# Pairing a minibinder with the strands of a FecR domain

An arginine stands at the end of one β-strand of this target, just before the chain turns through a glycine and a threonine into the next strand. The target is a FecR domain-containing protein from Sphingosinicellaceae, and its designed partner was a minibinder of 67 residues. All structures and binding changes described here were predicted by computation, not observed.

Target sequence: MASGPGLAGIATVKRVTGSAAIERNKKPLPVVAGTKLETGDLLSTGKDGRISVTFIDDSRFSVGPGSRIRLTRFDFDDATHKGTSNTQVEKGALAVVSGQIAHENPKGMTVQTPTSVLGVRGTRFVVTVK

Starting binder sequence: PGIIVEPYKEDGKLFVRITIDGEVVLIIQYNEDVDHEVFIEHDGKKYRILIYLDENGELKAELEELN

In silico complex, binder last:
């Protein structure tokens, strides 16, 4: 018996405050600590909402108020620490603490905004979109 | 008005703020223990921003348009 991709998820919700929503295939998921996330999931927050997430490469996302964030791609090999991560920030704010993907691959982590594609090599950054 | 890159210091920490078309899009905290680069694709053009400390310990950020 083999486990399929995404069974353990690519990330885990660590904390939620205020108004927040998580959708998969246009259906709601529980918005609580412990919720497992998968590629394609949409995270959104209201004016007082925040979501903290830890990925399997140890990167951490903090989704700020008024945000819509889609986890468009995440592939990570725990044995080699190689992988790619693509995140769409449609609006709002996303704070990132880089994990193994960004540390090992200079162009492995990208963030897409409505007007730009950003590749960031570093340890900590924030992306904002009005 | 394109891409503006601004190094600055706040609360003893070093940052680079990147503004695209008049809106702040990216803020990076500088950590001397790692290499810092930013790649941007915007309006059909590609850019690289190299972030480092110069010989005097001052934070520099250099914007280069690629192809």
């Amino acid at each position: 018996m083999a486990s399929g991709p995404g069974l353990a998820g690519i990330a885990t919700v660590k904390r939620v405050t205020g108004s927040a929503a998580i959708e998969r295939n246009k259906k709601p998921l529980p918005v609580v600590a412990g919720t497992k996330l998968e590629t394609g999931d949409l995270l959104s927050t209201g004016k007082d909402g925040r979501i903290s997430v830890t990925f399997i490469d140890d990167s951490r996302f903090s989704v700020g108020p008024g945000s819509r964030i889609r986890l468009t791609r995440f592939d990570f090999d725990d044995a080699t620490h190689k992988g790619t991560s693509n995140t769409q920030v449609e609006k709002g704010a996303l704070a990132v603490v880089s994990g193994q993907i960004a540390h090992e691959n200079p162009k492995g982590m990208t963030v897409q905004t409505p007007t730009s594609v950003l590749g960031v090599r570093g340890t900590r950054f924030v992306v904002t979109v009005k | 008005p394109g891409i503006i890159v601004e190094p600055y210091k706040e609360d003893g920490k070093l940052f680079v703020r990147i503004t695209i078309d008049g809106e702040v899009v990216l803020i990076i905290q500088y950590n001397e223990d790692v290499d810092h680069e930013v790649f941007i694709e915007h309006d059909g053009k590609k850019y690289r921003i190299l972030i480092y400390l110069d010989e005097n310990g001052e934070l520099k950020a250099e914007l280069e348009e690629l192809n």

That arginine is Arg121; every residue numbered above 100 here belongs to the target. In the starting model, the binder's third strand paired its backbone with Arg124, Val126 and Thr128, and its fourth with Val117, Gly119 and Arg121. Each candidate was made from the best design so far, called the template, and compared with it.

## I20M/F39L

Binding of the target after I20M/F39L was predicted to deteriorate. The binder's Ile20 had only grazed Ser116 and Leu118, while Phe39 lay against Lys107 and shared a backbone hydrogen bond with Gly119. The candidate could not be placed reliably on the target. Leucine lacks the flat face that a ring offers to a lysine's aliphatic chain, but Met20 may also have contributed.

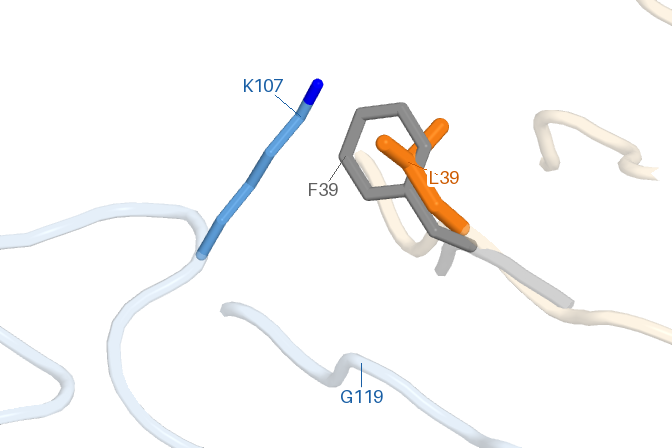
F39L beside the target's Lys107 and Gly119, with the old side chain in gray, the new one in orange and target residues in blue. Each close-up shows one of several predicted models, with close polar atoms joined by dashes; the discussion ignores those that don't recur across predictions.

## V38W/F39G

Variant V38W/F39G had a far lower predicted affinity than the template. Tryptophan brought great bulk to a binder position that had just brushed Gly119, and glycine removed the side chain resting on Lys107. No dependable complex emerged. Either crowding or a floppier strand could have disturbed the pairing.

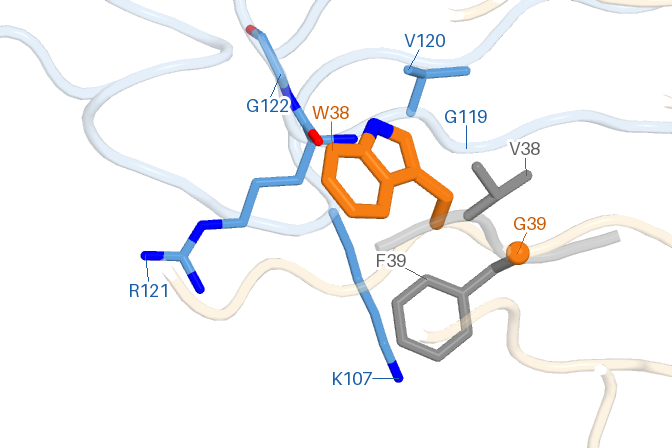
V38W/F39G near the target's Lys107 and Gly119 through Gly122.

## V38T

Binding after V38T was computed to be worse than that of the template. Threonine has nearly the shape of valine, with a hydroxyl in place of one methyl. The binder adopted a different pose, in which Thr38 hydrogen-bonded to the backbone of Val126. That bond apparently did not make up for the changed arrangement.

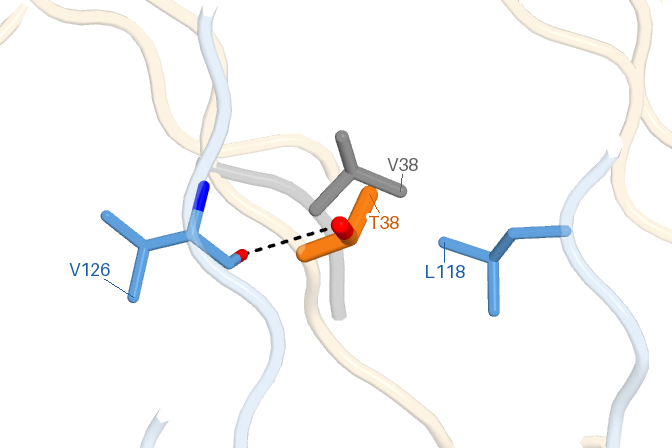
V38T with the target's Leu118 and Val126.

## L26Y/D35Y/E37R

Introducing L26Y/D35Y/E37R sharply decreased the binder's predicted affinity. Leu26 had nestled against the target's Val120 and Phe125, Asp35 had formed a salt bridge with Arg121, and Glu37 had paired with that arginine's backbone. The model found no convincing position for the candidate. Removing both acids and adding a positive charge probably suited Arg121 poorly, although the bulkier Tyr26 could also have been responsible.

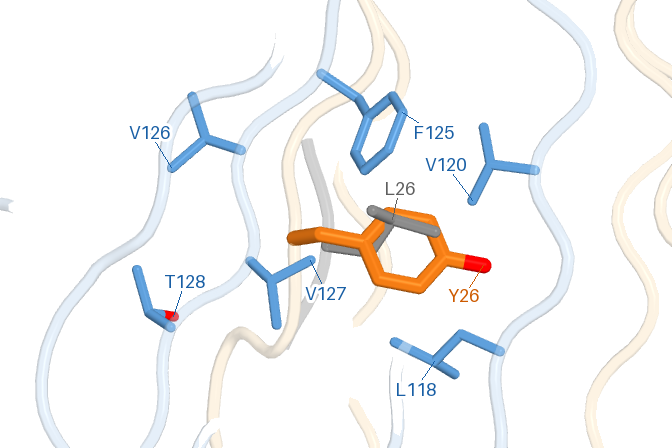
L26Y among the target's Leu118, Val120 and Phe125 through Thr128.

## F39P

Modelled binding deteriorated greatly after F39P, and the binder's placement became uncertain. Proline has no amide hydrogen to donate and bends a β-strand. It probably compromised the backbone pairing with Gly119, besides removing the ring that had covered Lys107.

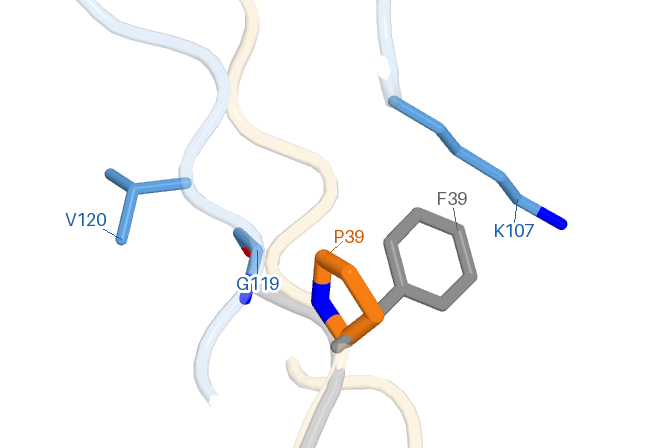
F39P near the target's Lys107, Gly119 and Val120.

## H36R/E37L

The H36R/E37L variant showed lower predicted affinity than the template. The binder's His36 had rested on Gly122, and Glu37 had lain alongside Arg121. With no trustworthy complex to inspect, the cause remained an inference: both mutations made this stretch of the binder more positive, close to a positively charged target residue.

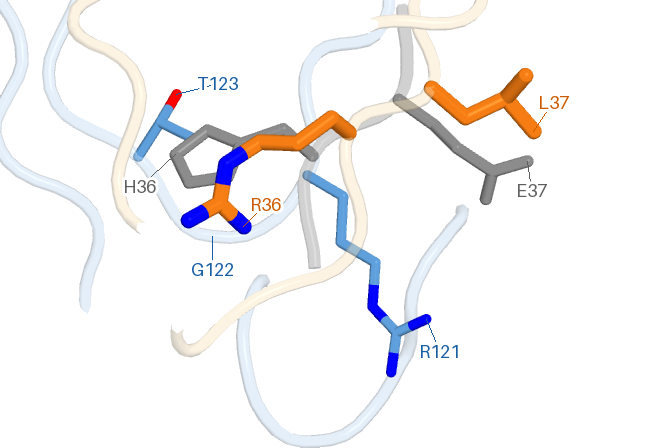
H36R/E37L beside the target's Arg121, Gly122 and Thr123.

## V24I/I28T/E37N

With V24I/I28T/E37N, binding was expected to be far worse than the template's. Val24 had taken part in a backbone hydrogen bond with Thr128, Ile28 had leaned on Phe125, and Glu37 had paired with Arg121. The candidate had no well-defined binding position. Losing hydrophobic surface at 28 or negative charge at 37 was a plausible cause, but the three mutations could not be separated.

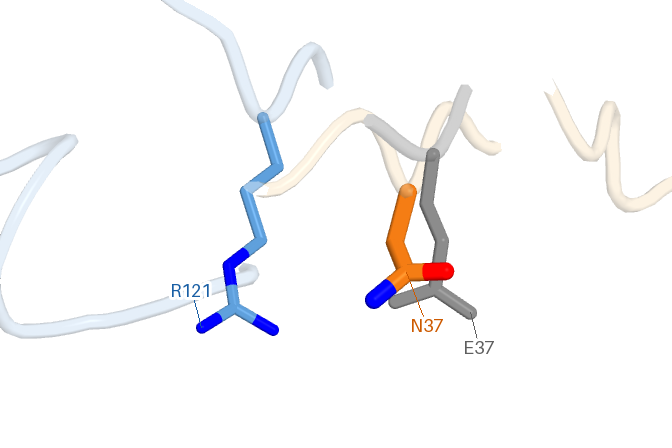
E37N next to the target's Arg121.

## F39M

Introducing F39M lowered the predicted affinity and left the pose unresolved. Methionine is hydrophobic and, unlike proline, can still pair its backbone with Gly119. This single mutation therefore suggested that the binder needed more than a greasy chain opposite Lys107, most likely the rigid, flat surface of a ring.

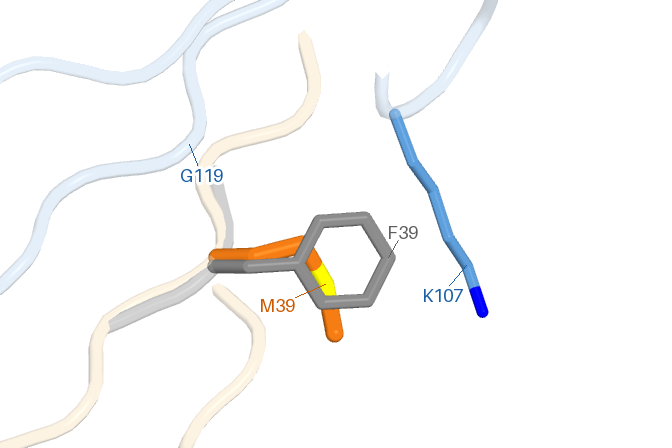
F39M with the target's Lys107 and Gly119.

## V25I

Binding of the target after V25I was predicted to improve greatly. The binder's Ile25 kept the same backbone hydrogen bond with Thr128 that valine had made, so the contacts did not explain the gain. Isoleucine preserves the β-branching that favors a strand, and its extra carbon may have improved local packing. This candidate became the template.

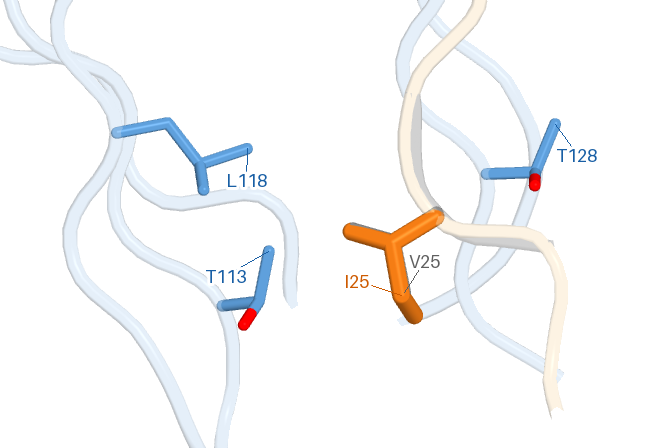
V25I with the target's Thr113, Leu118 and Thr128.

## F39Y/I40M/D43E

Variant F39Y/I40M/D43E had lower computed affinity than the new template. Tyr39 retained the contacts with Lys107 and Gly119 and also reached Pro106. Met40 lay against Leu118 as isoleucine had, Glu43 remained at the fringe of Thr115, and the binder's Val38 now met Val120. The added contacts did not account for the decline; a flexible methionine may have supported the strand less well than isoleucine.

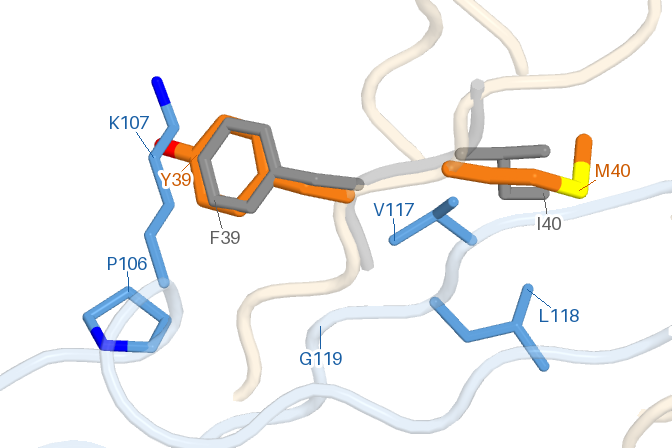
F39Y/I40M with the target's Pro106, Lys107 and Val117 through Gly119.

## I20L/D35S/E37Q

Predicted binding after I20L/D35S/E37Q fell far below that of the template. In this template both Asp35 and Glu37 formed salt bridges with the target's Arg121, whereas Ile20 made only glancing contact with Ser116 and Leu118. The candidate could not be docked with any certainty. Serine and glutamine are polar but neutral, making lost charge pairing the likeliest explanation, though Leu20 was not tested alone.

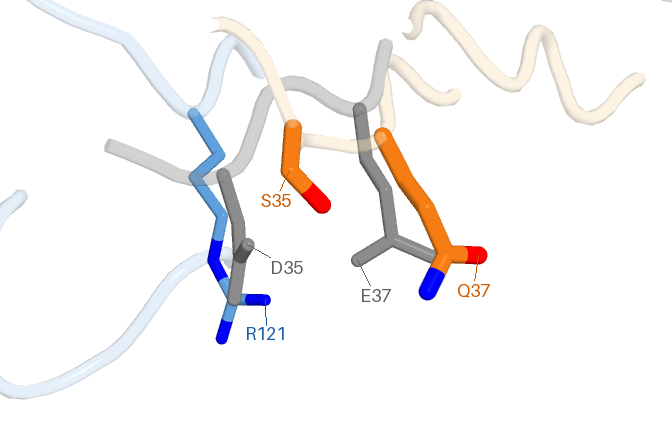
D35S/E37Q around the target's Arg121.

## V5I/V24I/H36N

Introducing V5I/V24I/H36N increased the binder's predicted affinity. Ile24 settled against Thr113, in place of valine's backbone bond with Thr128. Residue 5 still had no steady contact with the target, and Asn36 skimmed Arg121 and Gly122 as histidine had. Elsewhere, the binder's Glu23 traded its salt bridge and packing with Lys130 for a backbone hydrogen bond, and Asn31 gained a hydrogen bond to Thr123.

No single mutation could be credited, and all three entered the template. V24I had also been part of an earlier, much poorer candidate, a reminder that a combination's result need not apply to each member.

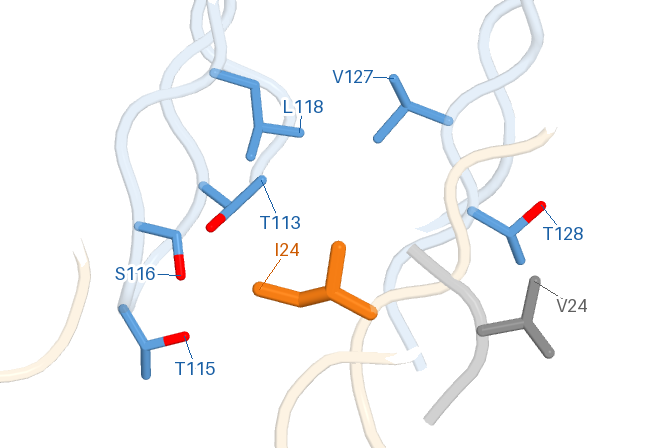
V24I near the target's Thr113, Thr115, Ser116, Leu118, Val127 and Thr128.

## F39Y

Modelled binding remained comparable after F39Y alone. Tyrosine kept the contacts with Lys107 and Gly119, although the binder's Glu37 lost its salt bridge with Arg121. Its tolerance, where leucine and methionine had appeared in poorer candidates, supported a preference for an aromatic ring. It also suggested that I40M or D43E had caused the earlier decline. The template kept Phe39.

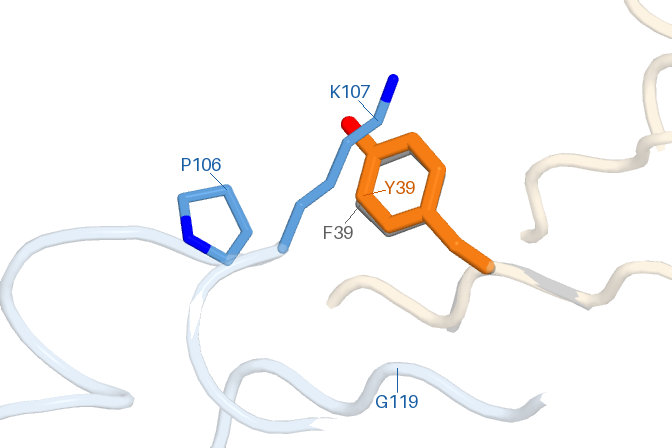
F39Y with the target's Pro106, Lys107 and Gly119.

## N36R

The N36R variant had far lower predicted affinity than the template. Arg36 only brushed the target's Arg121, Gly122 and Thr123, but its neighbor Asp35 lost both its packing and its salt bridge with Arg121. The new arginine may have repelled the target's or competed for the aspartate. A position with little contact of its own could thus disturb an adjacent interaction.

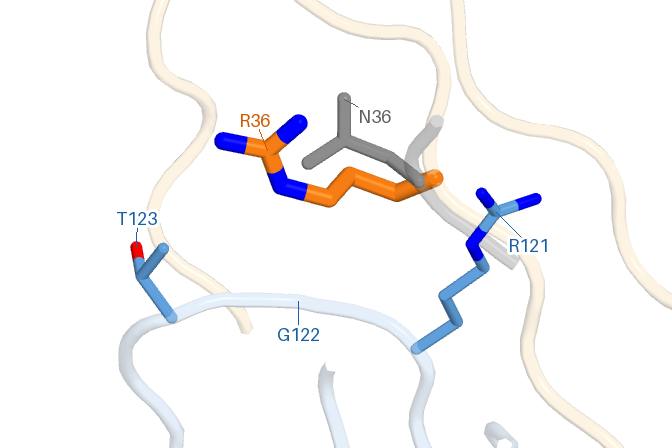
N36R beside the target's Arg121, Gly122 and Thr123.

## G22D/N31D

Binding after G22D/N31D was computed to be better than that of the template. Gly22 had made no lasting contact, whereas Asp22 engaged Lys130 through a backbone hydrogen bond. Asp31 preserved asparagine's hydrogen bond and packing with Thr123. Extra negative charge in these binder loops may have complemented a site bearing Arg121, Arg124 and Lys130, although neither aspartate formed a salt bridge. Both mutations were carried forward.

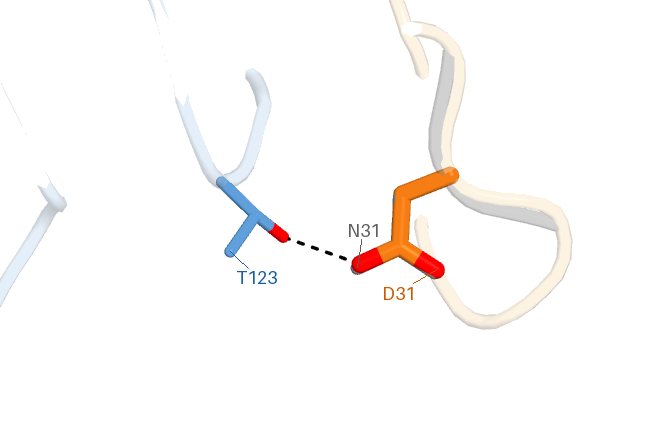
N31D next to the target's Thr123.

## V34A/F39Y

Introducing V34A/F39Y left the predicted affinity about unchanged. Ala34, like valine in this template, lay at the margin of Gly122 and Thr123, and Tyr39 again reproduced the contacts with Lys107 and Gly119. The binder seemed to gain little from a larger side chain at 34. Neither mutation was adopted.

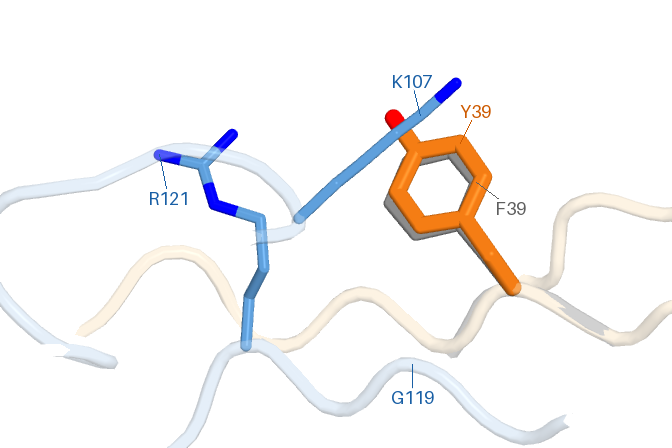
F39Y with the target's Lys107, Gly119 and Arg121.

## I24E/L26P

Binding of the target was expected to deteriorate after I24E/L26P. Where Ile24 had simply touched Thr113, Glu24 hydrogen-bonded to Thr113, Thr115 and Ser116 and reached Val129; the binder's His42 also gained a bond to Thr115. Pro26, however, met Leu118 instead of leucine's partners, Val120 and Phe125. Lost hydrophobic packing, a strained strand or the cost of stripping water from glutamate could each have outweighed the new bonds.

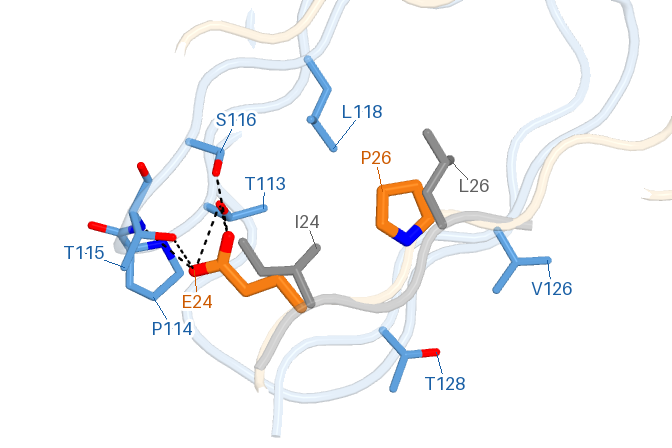
I24E/L26P with the target's Thr113 through Ser116, Leu118, Val126 and Thr128.

## I25Y/D31E

Variant I25Y/D31E showed lower modelled affinity than the template. Tyr25 kept the backbone pairing with Thr128, lay against Thr128 and Lys130, and hydrogen-bonded to the lysine, which also gained a salt bridge from the binder's Asp22. Glu31 held Thr123 as aspartate had. These richer contacts left the decline unexplained. Isoleucine may have fitted the strand better, or the longer glutamate may have been costlier to immobilize.

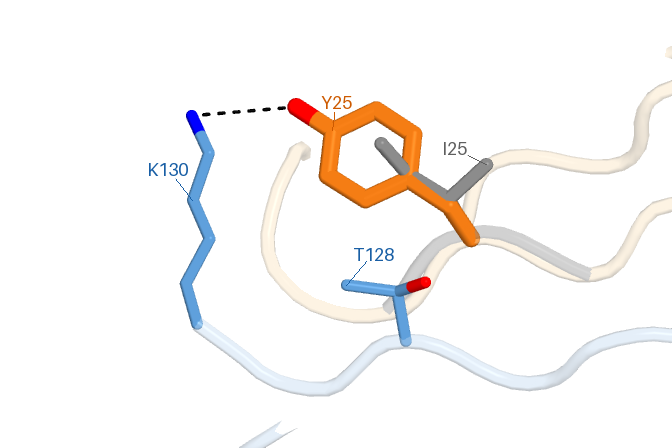
I25Y with the target's Thr128 and Lys130.

## E23F/E41I

Predicted binding after E23F/E41I was on par with the template's. Phe23 spread over Pro114, Thr115, Val129 and Lys130, and Ile41 added side-chain contact with Val117. Both binder positions retained their backbone hydrogen bonds. The added hydrophobic contact may have been offset by the loss of two negative charges, and the template was retained.

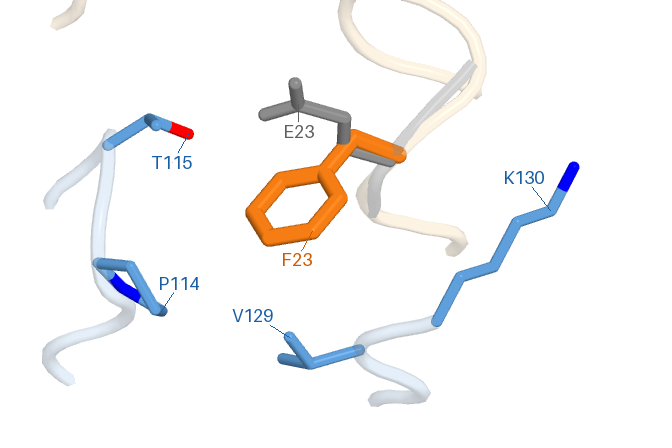
E23F with the target's Pro114, Thr115, Val129 and Lys130.

## The resulting design

The best design was V5I/G22D/V24I/V25I/N31D/H36N. It had a confidently modelled interface and was predicted to bind far better than the starting binder.

Final binder sequence: PGIIIEPYKEDGKLFVRITIDDEIILIIQYDEDVDNEVFIEHDGKKYRILIYLDENGELKAELEELN

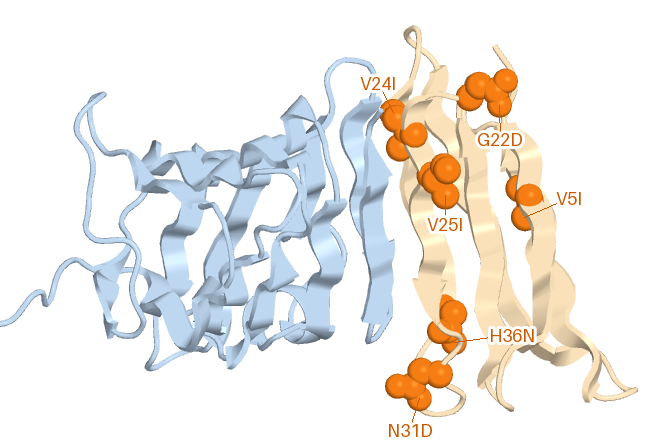
The whole final complex, with the target in pale blue, the binder in pale orange and the side chains that differ from the start as orange spheres.

## What the target asks of a binder

The predictions favored two intact binder strands paired with the target's backbone. Binder residues 23, 25, 27 and 29 paired with Lys130, Thr128, Val126 and Arg124, and residues 37, 39 and 41 with Arg121, Gly119 and Val117. Isoleucine at 25 gave the clearest gain from a single mutation.

Hydrophobic side chains completed this framework: Leu26 against Val120 and Phe125, Ile28 against Val120, Ile40 against Leu118 and Ile24 against Thr113, though none was varied alone. Position 39 favored phenylalanine or tyrosine over Lys107. At the edges, the models favored acids at 35 and 37 around Arg121, and aspartates at 22 and 31, tested together, beside Lys130 and Thr123. The binder's His42 hydrogen-bonded to Thr115 and Ser116 at the end of its strand.

The predictions argued against proline in the paired strands, a nonaromatic residue at 39, threonine at 38, and added positive charge or lost acids near Arg121. Extra contacts alone were a poor guide, since several candidates touched more of the target without any gain in predicted binding.